# Designing a nanobody against ribosomal protein S6

The target is 30S ribosomal protein S6 from Anthocerotibacteraceae.

Target sequence: MNLQVLMRRYEAMYILRPTLTEEELEQSVNLFEQTLRSQGVEDLATERRGKRRLAYEIQKNKEGIYIQMTYSATGPINAELERMLRLNESVLRHSIFREGDE

Starting nanobody, numbered sequentially along the chain: QVQLQESGGGSVQAGGSLKLSCAASGRTFSELTVGWFRQAPGQDREFVATISRGGRPNYADSVKGRFTISRDNAKNTGYLQMNSLKPEDTAVYYCAARRGFSSRDPDFQDYWGQGTQVTVSS

In silico complex, binder last:
């Protein structure tokens, strides 16, 4: 009996330092997008939601730049993106959501 | 571009019930996930419940079994039925919504109401 791996939708939200230049912002977003593309995700879309006030101050920042990426994939593909978001000094906060885990 | 307005708050005795409503205007409500959060004086805003676009609920452990979140997309309204209320439930209750999957995190909500006071006396 063969197991069939299903496509699942994911959403990655991350908050970047408000002090990034436009170039630094683009470089960070491009890096995260490329990480996902290298893993063969489908329907990758990125929305830059702009600078917003944080509910709580993070690392002395009262604002952050919110980025949303949505994509489809099979299997557990988010480990590398999760690691990169966690270790990136420009990322104040992040979370990855999976359809059905809500 | 979405405005949320809570109603239904008030004072009740412990063990009582209240039902909160969250009326939405603007962007299509059915495309939003909805949540309820609460904040007592001097405390951080805490997660209470979420409901996905398809109606799947999720609850904080402290309210599970007592509270029921629901939504009526035709009326652009979310609800929080609160039963067996305890003095510890006293707080300002906020409706929240986001464009995306449900989240327990206040920082990932896109829209907030002004809040409605719930007071539970012993």
């Amino acid at each position: 009996m063969n197991l069939q791996v299903l496509m699942r939708r994911y959403e990655a939200m991350y908050i970047l330092r408000p002090t990034l230049t436009e170039e630094e912002l683009e470089q960070s977003v491009n890096l995260f997008e490329q990480t996902l593309r290298s893993q063969g995700v489908e329907d990758l879309a990125t929305e830059r939601r702009g600078k917003r006030r944080l509910a709580y101050e993070i690392q002395k920042n009262k604002e952050g730049i919110y980025i949303q990426m949505t994509y489809s994939a099979t299997g557990p593909i988010n480990a590398e993106l999760e690691r990169m978001l966690r270790l990136n000094e420009s990322v104040l906060r992040h979370s990855i959501f999976r359809e059905g885990d809500e | 571009q979405v405005q949320l307005q809570e109603s239904g708050g008030g004072s009740v005795q412990a063990g009582g019930s209240l039902k909160l409503s969250c009326a939405a205007s603007g962007r299509t409500f059915s495309e939003l996930t909805v949540g309820w959060f609460r904040q007592a004086p001097g405390q951080d805003r805490e997660f209470v419940a979420t409901i996905s676009r398809g109606g799947r609920p999720n609850y904080a452990d402290s309210v599970k079994g007592r509270f029921t979140i629901s939504r009526d997309n035709a009326k652009n309204t979310g609800y929080l039925q609160m039963n067996s209320l305890k003095p510890e439930d006293t707080a300002v209750y906020y409706c929240a919504a986001r464009r995306g999957f449900s989240s327990r995190d206040p920082d990932f909500q896109d829209y907030w109401g002004q809040g409605t006071q719930v007071t539970v006396s012993s």

All structures and binding effects here come from a prediction model, not from laboratory measurements.

## Phenylalanine in place of Ser102

Q: What does phenylalanine in place of Ser102, in the binder's CDR3 loop, do?

A: The mutation is predicted to be deleterious. Serine lies against target Glu102 and hydrogen-bonds to it through the backbone. Phenylalanine keeps the contact without the bond. A bulky aromatic ring may be a poor fit beside this acidic end of the target.

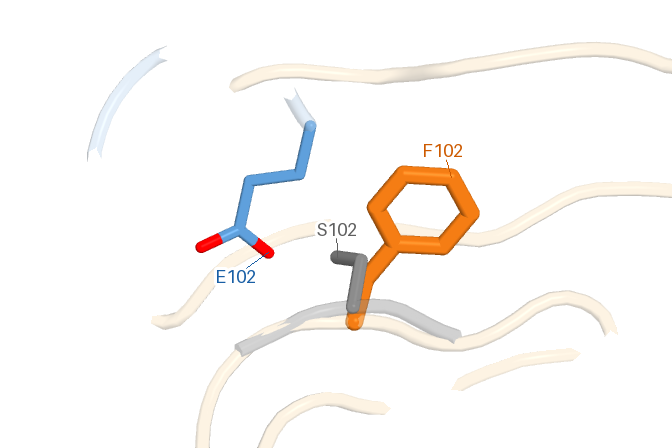
Phenylalanine in place of Ser102 beside target Glu102, with the old side chain gray, the new one orange and the target blue. Dashes in these pictures mark polar contacts in a single prediction; the discussion ignores those that don't recur across predictions.

## Serine in place of Arg99

Q: How does the binder fare with serine in place of Arg99 in CDR3?

A: It is less likely to bind, by the model. Serine preserves the backbone hydrogen bonds to target Arg49 and Gln68, but gives up the salt bridge to Glu47 and the packing against Arg49. Those interactions apparently outweigh any repulsion between the two arginines.

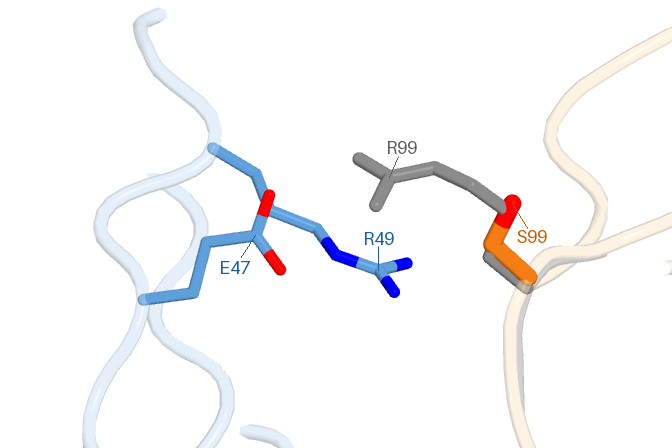
Serine in place of Arg99, with target Glu47 and Arg49.

## Glutamine in place of Ser102

Q: What about glutamine in place of the binder's Ser102?

A: This is predicted to be neutral, and the starting design remains the parent. Glutamine loses both the hydrogen bond and the packing with target Glu102, and only grazes Phe97. That bond therefore seems dispensable, which suggests that phenylalanine's trouble lies in its ring.

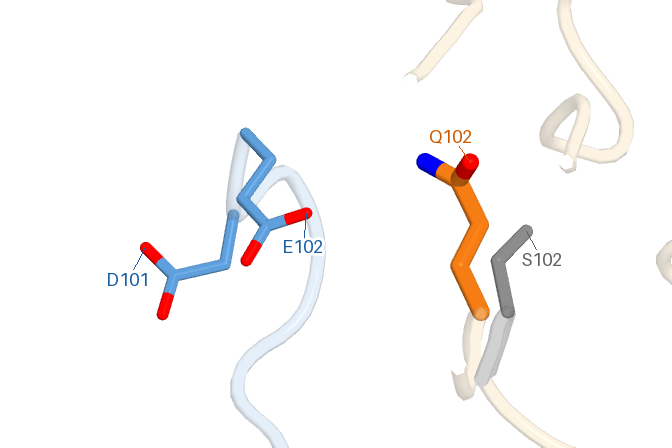
Glutamine in place of Ser102, with target Asp101 and Glu102.

## Tryptophan in place of Arg98

Q: What follows from tryptophan in place of the binder's Arg98, in CDR3?

A: Affinity is expected to fall sharply. Arginine forms a salt bridge with target Glu11, despite the like charge of Arg49 nearby. The model cannot place the variant reliably, so its contacts are unknown. Losing the charge while adding a broad, rigid ring is a plausible cause.

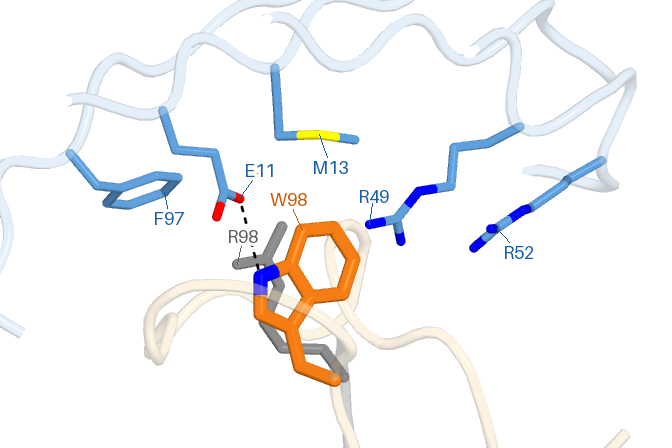
Tryptophan in place of Arg98, with target Glu11, Met13, Arg49, Arg52 and Phe97.

## Glycine in place of Asn58, tyrosine in place of Gln109

Q: What happens with glycine in place of Asn58 in CDR2 and tyrosine in place of Gln109 in CDR3?

A: The pair is predicted to be beneficial, and this variant becomes the parent. Glycine gives up asparagine's hydrogen bond to the backbone of target Glu102, while tyrosine, like glutamine, only brushes target Arg52.

Elsewhere, binder Ser52, Phe101 and Ser102 stop packing against target Glu102. Binder Arg56 gains contact with target Gly100, and binder Phe108 with target Phe97. This resettling may be what helps, but neither mutation can be credited alone.

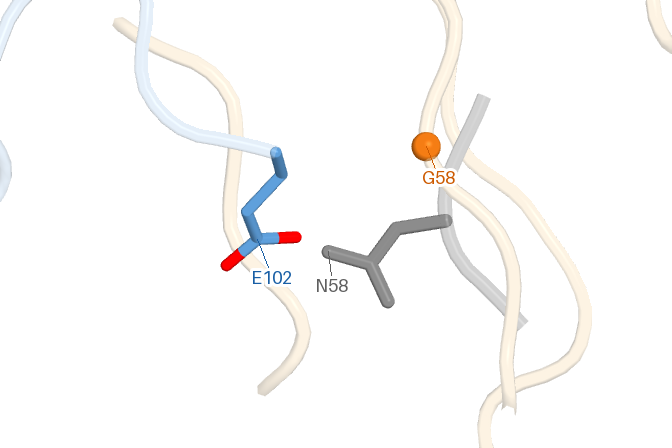
Glycine in place of Asn58, with target Glu102.

## Alanine in place of Pro57, asparagine in place of Gly58

Q: How does CDR2 respond to alanine in place of Pro57 together with asparagine in place of Gly58?

A: The combination is expected to reduce affinity. Alanine, like proline, hardly reaches target Glu102. The restored asparagine rests against that residue and regains the hydrogen bond to its backbone. An added bond is thus no guarantee of improvement, and these contacts do not explain the decline.

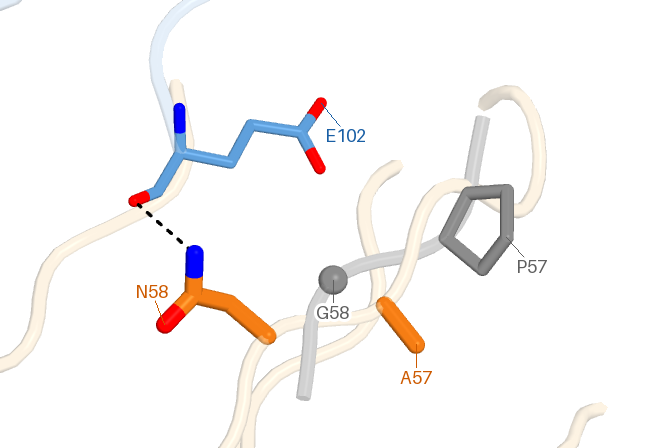
Alanine in place of Pro57 and asparagine in place of Gly58, with target Glu102.

## Valine in place of Arg98

Q: What is the effect of valine in place of the binder's Arg98?

A: The model makes binding less likely. The salt bridge to target Glu11 disappears, valine only skims Arg49, and the nanobody docks differently. With both a small and a large hydrophobic replacement faring worse, arginine's charge and reach probably help set the binding orientation.

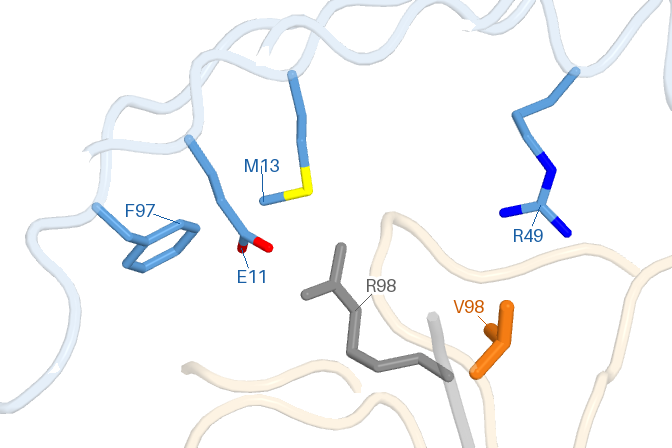
Valine in place of Arg98, with target Glu11, Met13, Arg49 and Phe97.

## Alanine in place of Ser103

Q: What comes of alanine in place of Ser103 in CDR3?

A: It is expected to enhance affinity and is carried into the parent. Both residues sit against target Phe97, but a methyl group likely suits that aromatic face better than a polar hydroxyl does. Binder Asp44 also gains contact with target Tyr56, and binder Asp107 a hydrogen bond to the backbone of target Ala55.

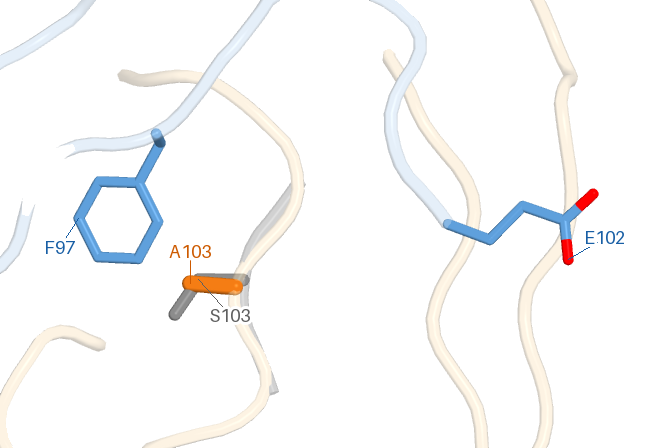
Alanine in place of Ser103, with target Phe97 and Glu102.

## Valine in place of Gly58, threonine in place of Ala103

Q: How do valine in place of Gly58 and threonine in place of Ala103 affect the binder?

A: Together they are predicted to be strongly deleterious. Valine now presses against target Glu102, binder Arg56 loses its packing there, and threonine still meets target Phe97. Both new side chains branch close to the backbone and may crowd sites that prefer small residues, though their effects cannot be separated.

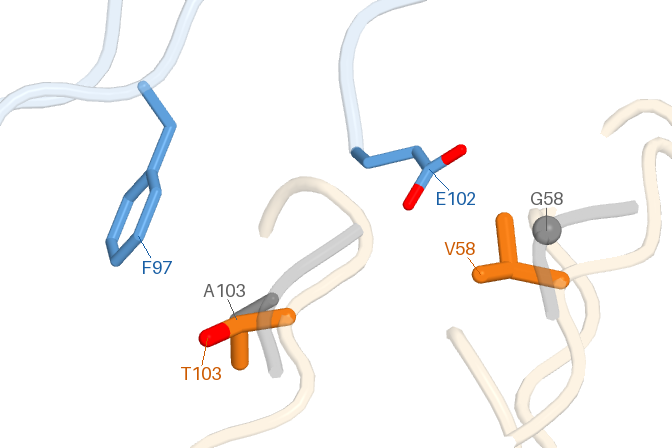
Valine in place of Gly58 and threonine in place of Ala103, with target Phe97 and Glu102.

## Tyrosine in place of Ser102

Q: What does tyrosine in place of the binder's Ser102 bring?

A: The variant is far less likely to bind, by the model. In this parent, serine has only glancing contact with target Phe97 and Asp101, whereas tyrosine leans on Asp101 and Glu102.

Farther away, binder Asp44 leaves target Tyr56, binder Phe108 leaves target Tyr66, and binder Tyr109 loses a backbone hydrogen bond to target Arg52. The ring appears to make room for itself at the expense of the wider interface.

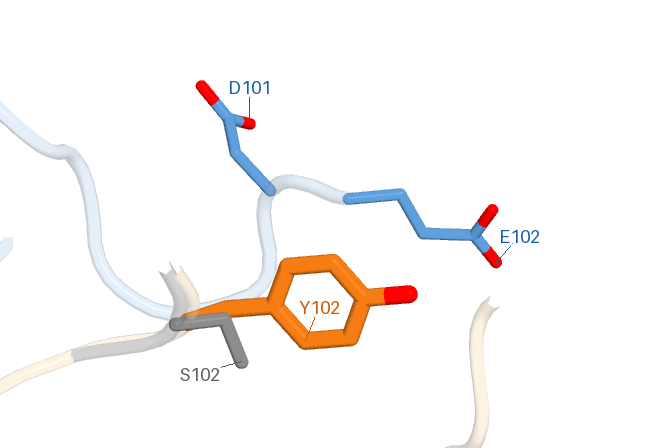
Tyrosine in place of Ser102, with target Asp101 and Glu102.

## Lysine in place of Asp107

Q: What results from lysine in place of Asp107 in CDR3?

A: Predicted affinity drops. Aspartate makes a salt bridge with target Arg93 and a hydrogen bond to the backbone of Ala55. Lysine loses both, keeps the backbone bond to target Tyr66, and lays its chain against Tyr56, Ile58 and Arg93. Binder Phe108 also gains contact with Arg93. Placing a positive charge beside that arginine probably costs more than the new packing returns.

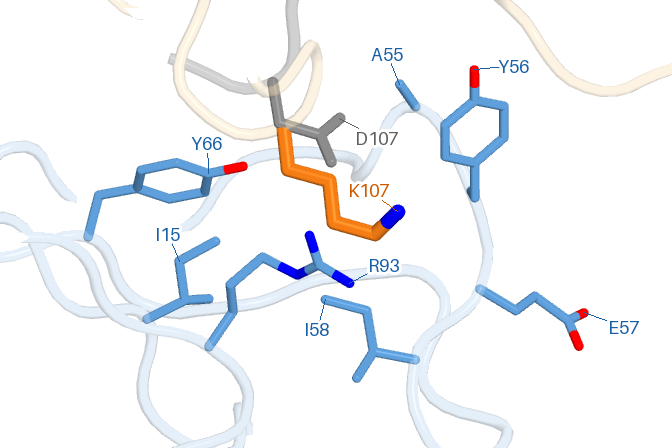
Lysine in place of Asp107, with target Ala55, Tyr56, Ile58, Tyr66 and Arg93.

## Glutamine in place of Phe101, asparagine in place of Arg104

Q: What if CDR3 carries glutamine in place of Phe101 and asparagine in place of Arg104?

A: A large loss of affinity is expected. In the parent, Phe101 nestles among target Arg9, Tyr10, Glu11, Phe97, Arg98 and Glu99, with a backbone hydrogen bond to Glu11. Binder Arg104 bonds to the backbone of target Glu102. The variant yields no dependable docking arrangement. Removing such a well-surrounded ring is a likely cause, but the loss of Arg104 may contribute.

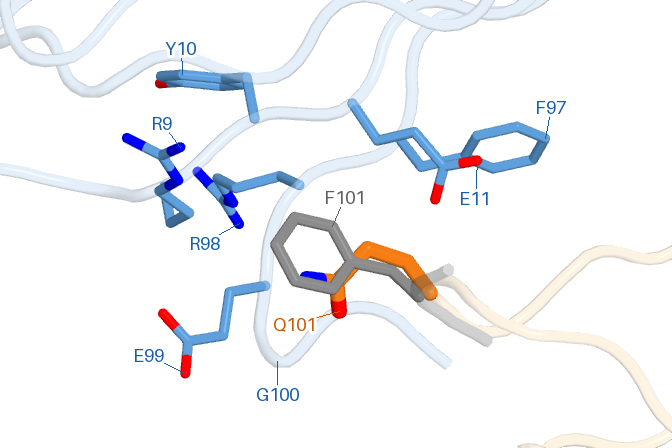
Glutamine in place of Phe101, with target Arg9, Tyr10, Glu11, Phe97, Arg98 and Glu99.

## Leucine in place of Asp107

Q: How does leucine in place of the binder's Asp107 fare?

A: It is predicted to be strongly beneficial, and this variant is the new parent. Leucine gives up the salt bridge to target Arg93 and the bond to Ala55, but keeps the backbone bond to Tyr66. Its side chain fits against target Ile15, Leu54, Tyr56, Ile58 and Arg93.

Binder Asp105 and Pro106 now lie against target Tyr56, with Asp105 also hydrogen-bonding to it, while the contacts of binder Asp44 with Tyr56 and binder Phe108 with Tyr66 lapse. The pocket is largely hydrophobic, so filling it seems worth more than the salt bridge, and leucine does so without lysine's charge.

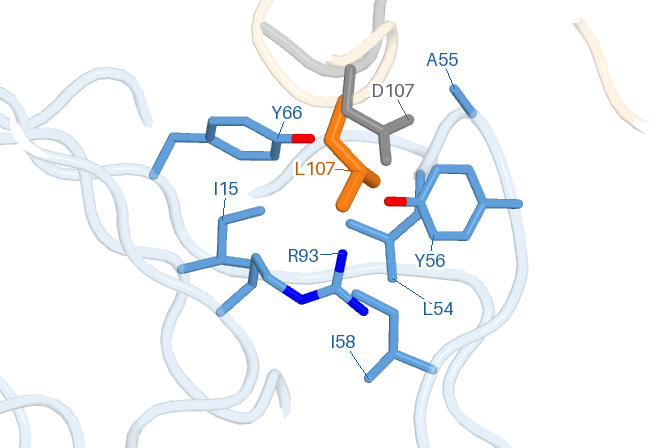
Leucine in place of Asp107, with target Ile15, Leu54, Tyr56, Ile58, Tyr66 and Arg93.

## Alanine in place of Pro57

Q: What does alanine in place of Pro57 do by itself in CDR2?

A: Expected affinity is essentially unchanged, so the parent keeps proline. Either residue is at the fringe of the interface, scarcely meeting target Glu102. This suggests that Asn58 caused the decline in the earlier pair, although the parent has changed since then.

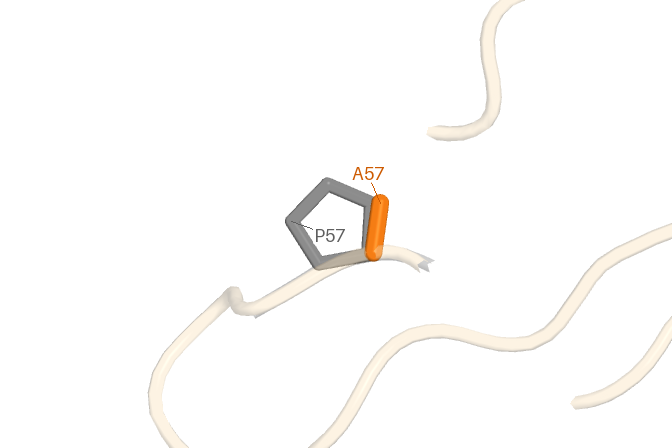
Alanine in place of Pro57, with no target residue close enough to be drawn.

## Proline in place of Leu107

Q: What happens with proline in place of the binder's Leu107?

A: The model finds this variant less likely to bind. Proline retains the contact with target Tyr56 and the backbone bond to Tyr66, but no longer packs against Ile15, Leu54, Ile58 or Arg93. Binder Asp105 loses its packing with target Tyr56, and binder Tyr109 its backbone bond to target Arg52. The compact ring presumably lacks the reach to fill the pocket.

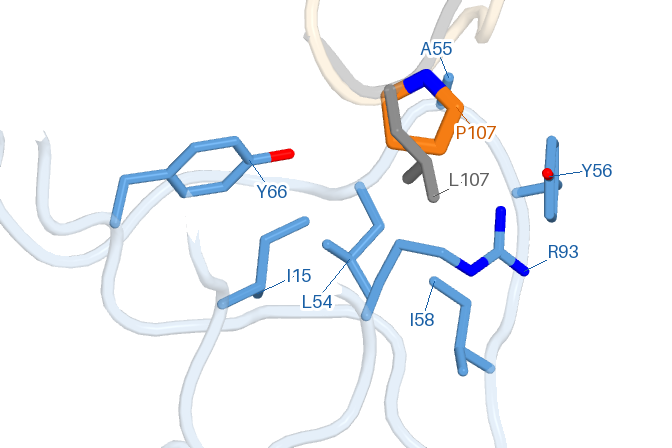
Proline in place of Leu107, with target Ile15, Leu54, Tyr56, Ile58, Tyr66 and Arg93.

## Tyrosine in place of Phe101

Q: What is the effect of tyrosine in place of Phe101 in CDR3?

A: The mutation is predicted to be neutral, and phenylalanine stays. Tyrosine makes the same contacts with target Arg9 through Glu11 and Phe97 through Glu99, including the backbone bond to Glu11. The site appears to accept either ring, with little to gain from the hydroxyl.

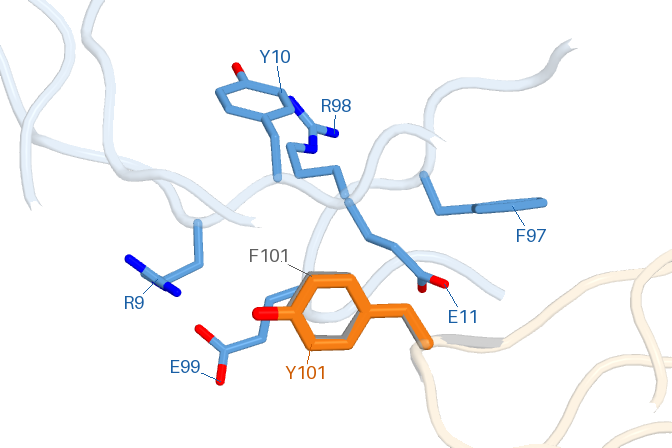
Tyrosine in place of Phe101, with target Arg9, Tyr10, Glu11, Phe97, Arg98 and Glu99.

## The final design

The best design has glycine in place of Asn58, alanine in place of Ser103, leucine in place of Asp107 and tyrosine in place of Gln109. By the model, it is far more likely to bind than the starting nanobody, and its interface is predicted with confidence.

Final sequence: QVQLQESGGGSVQAGGSLKLSCAASGRTFSELTVGWFRQAPGQDREFVATISRGGRPGYADSVKGRFTISRDNAKNTGYLQMNSLKPEDTAVYYCAARRGFSARDPLFYDYWGQGTQVTVSS

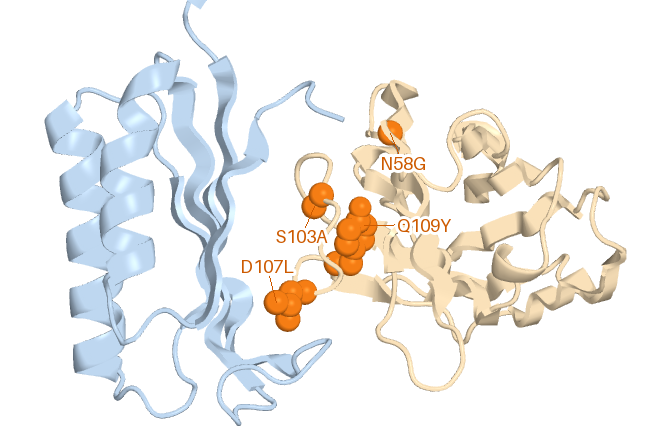
The final complex, with the target pale blue, the binder pale orange and the side chains that differ from the start as orange spheres.

## What this target wants from a binder

The predictions favor an interface carried mainly by CDR3. Binder position 107 does best with leucine, which fills the pocket around target Ile15, Leu54, Tyr56 and Ile58. Position 101 suits an aromatic ring between target Arg9–Glu11 and Phe97–Glu99, and position 103 suits alanine against target Phe97. Binder Phe108, never varied, adds packing against target Met13, Ile15 and Phe97.

Around this core, the model prefers arginines at binder positions 98 and 99, paired with target Glu11 and Glu47. Binder Asp105 and Asp110, also never varied, offer negative charges to target Arg93 and to Arg49 and Arg52, respectively. Glycine at binder position 58 looks favorable, though it is only tested alongside other mutations.

The changes to avoid, by these predictions, are replacing either of those binder arginines, putting an aromatic ring at position 102, placing lysine or proline at 107, and adding branched side chains at 58 and 103 together.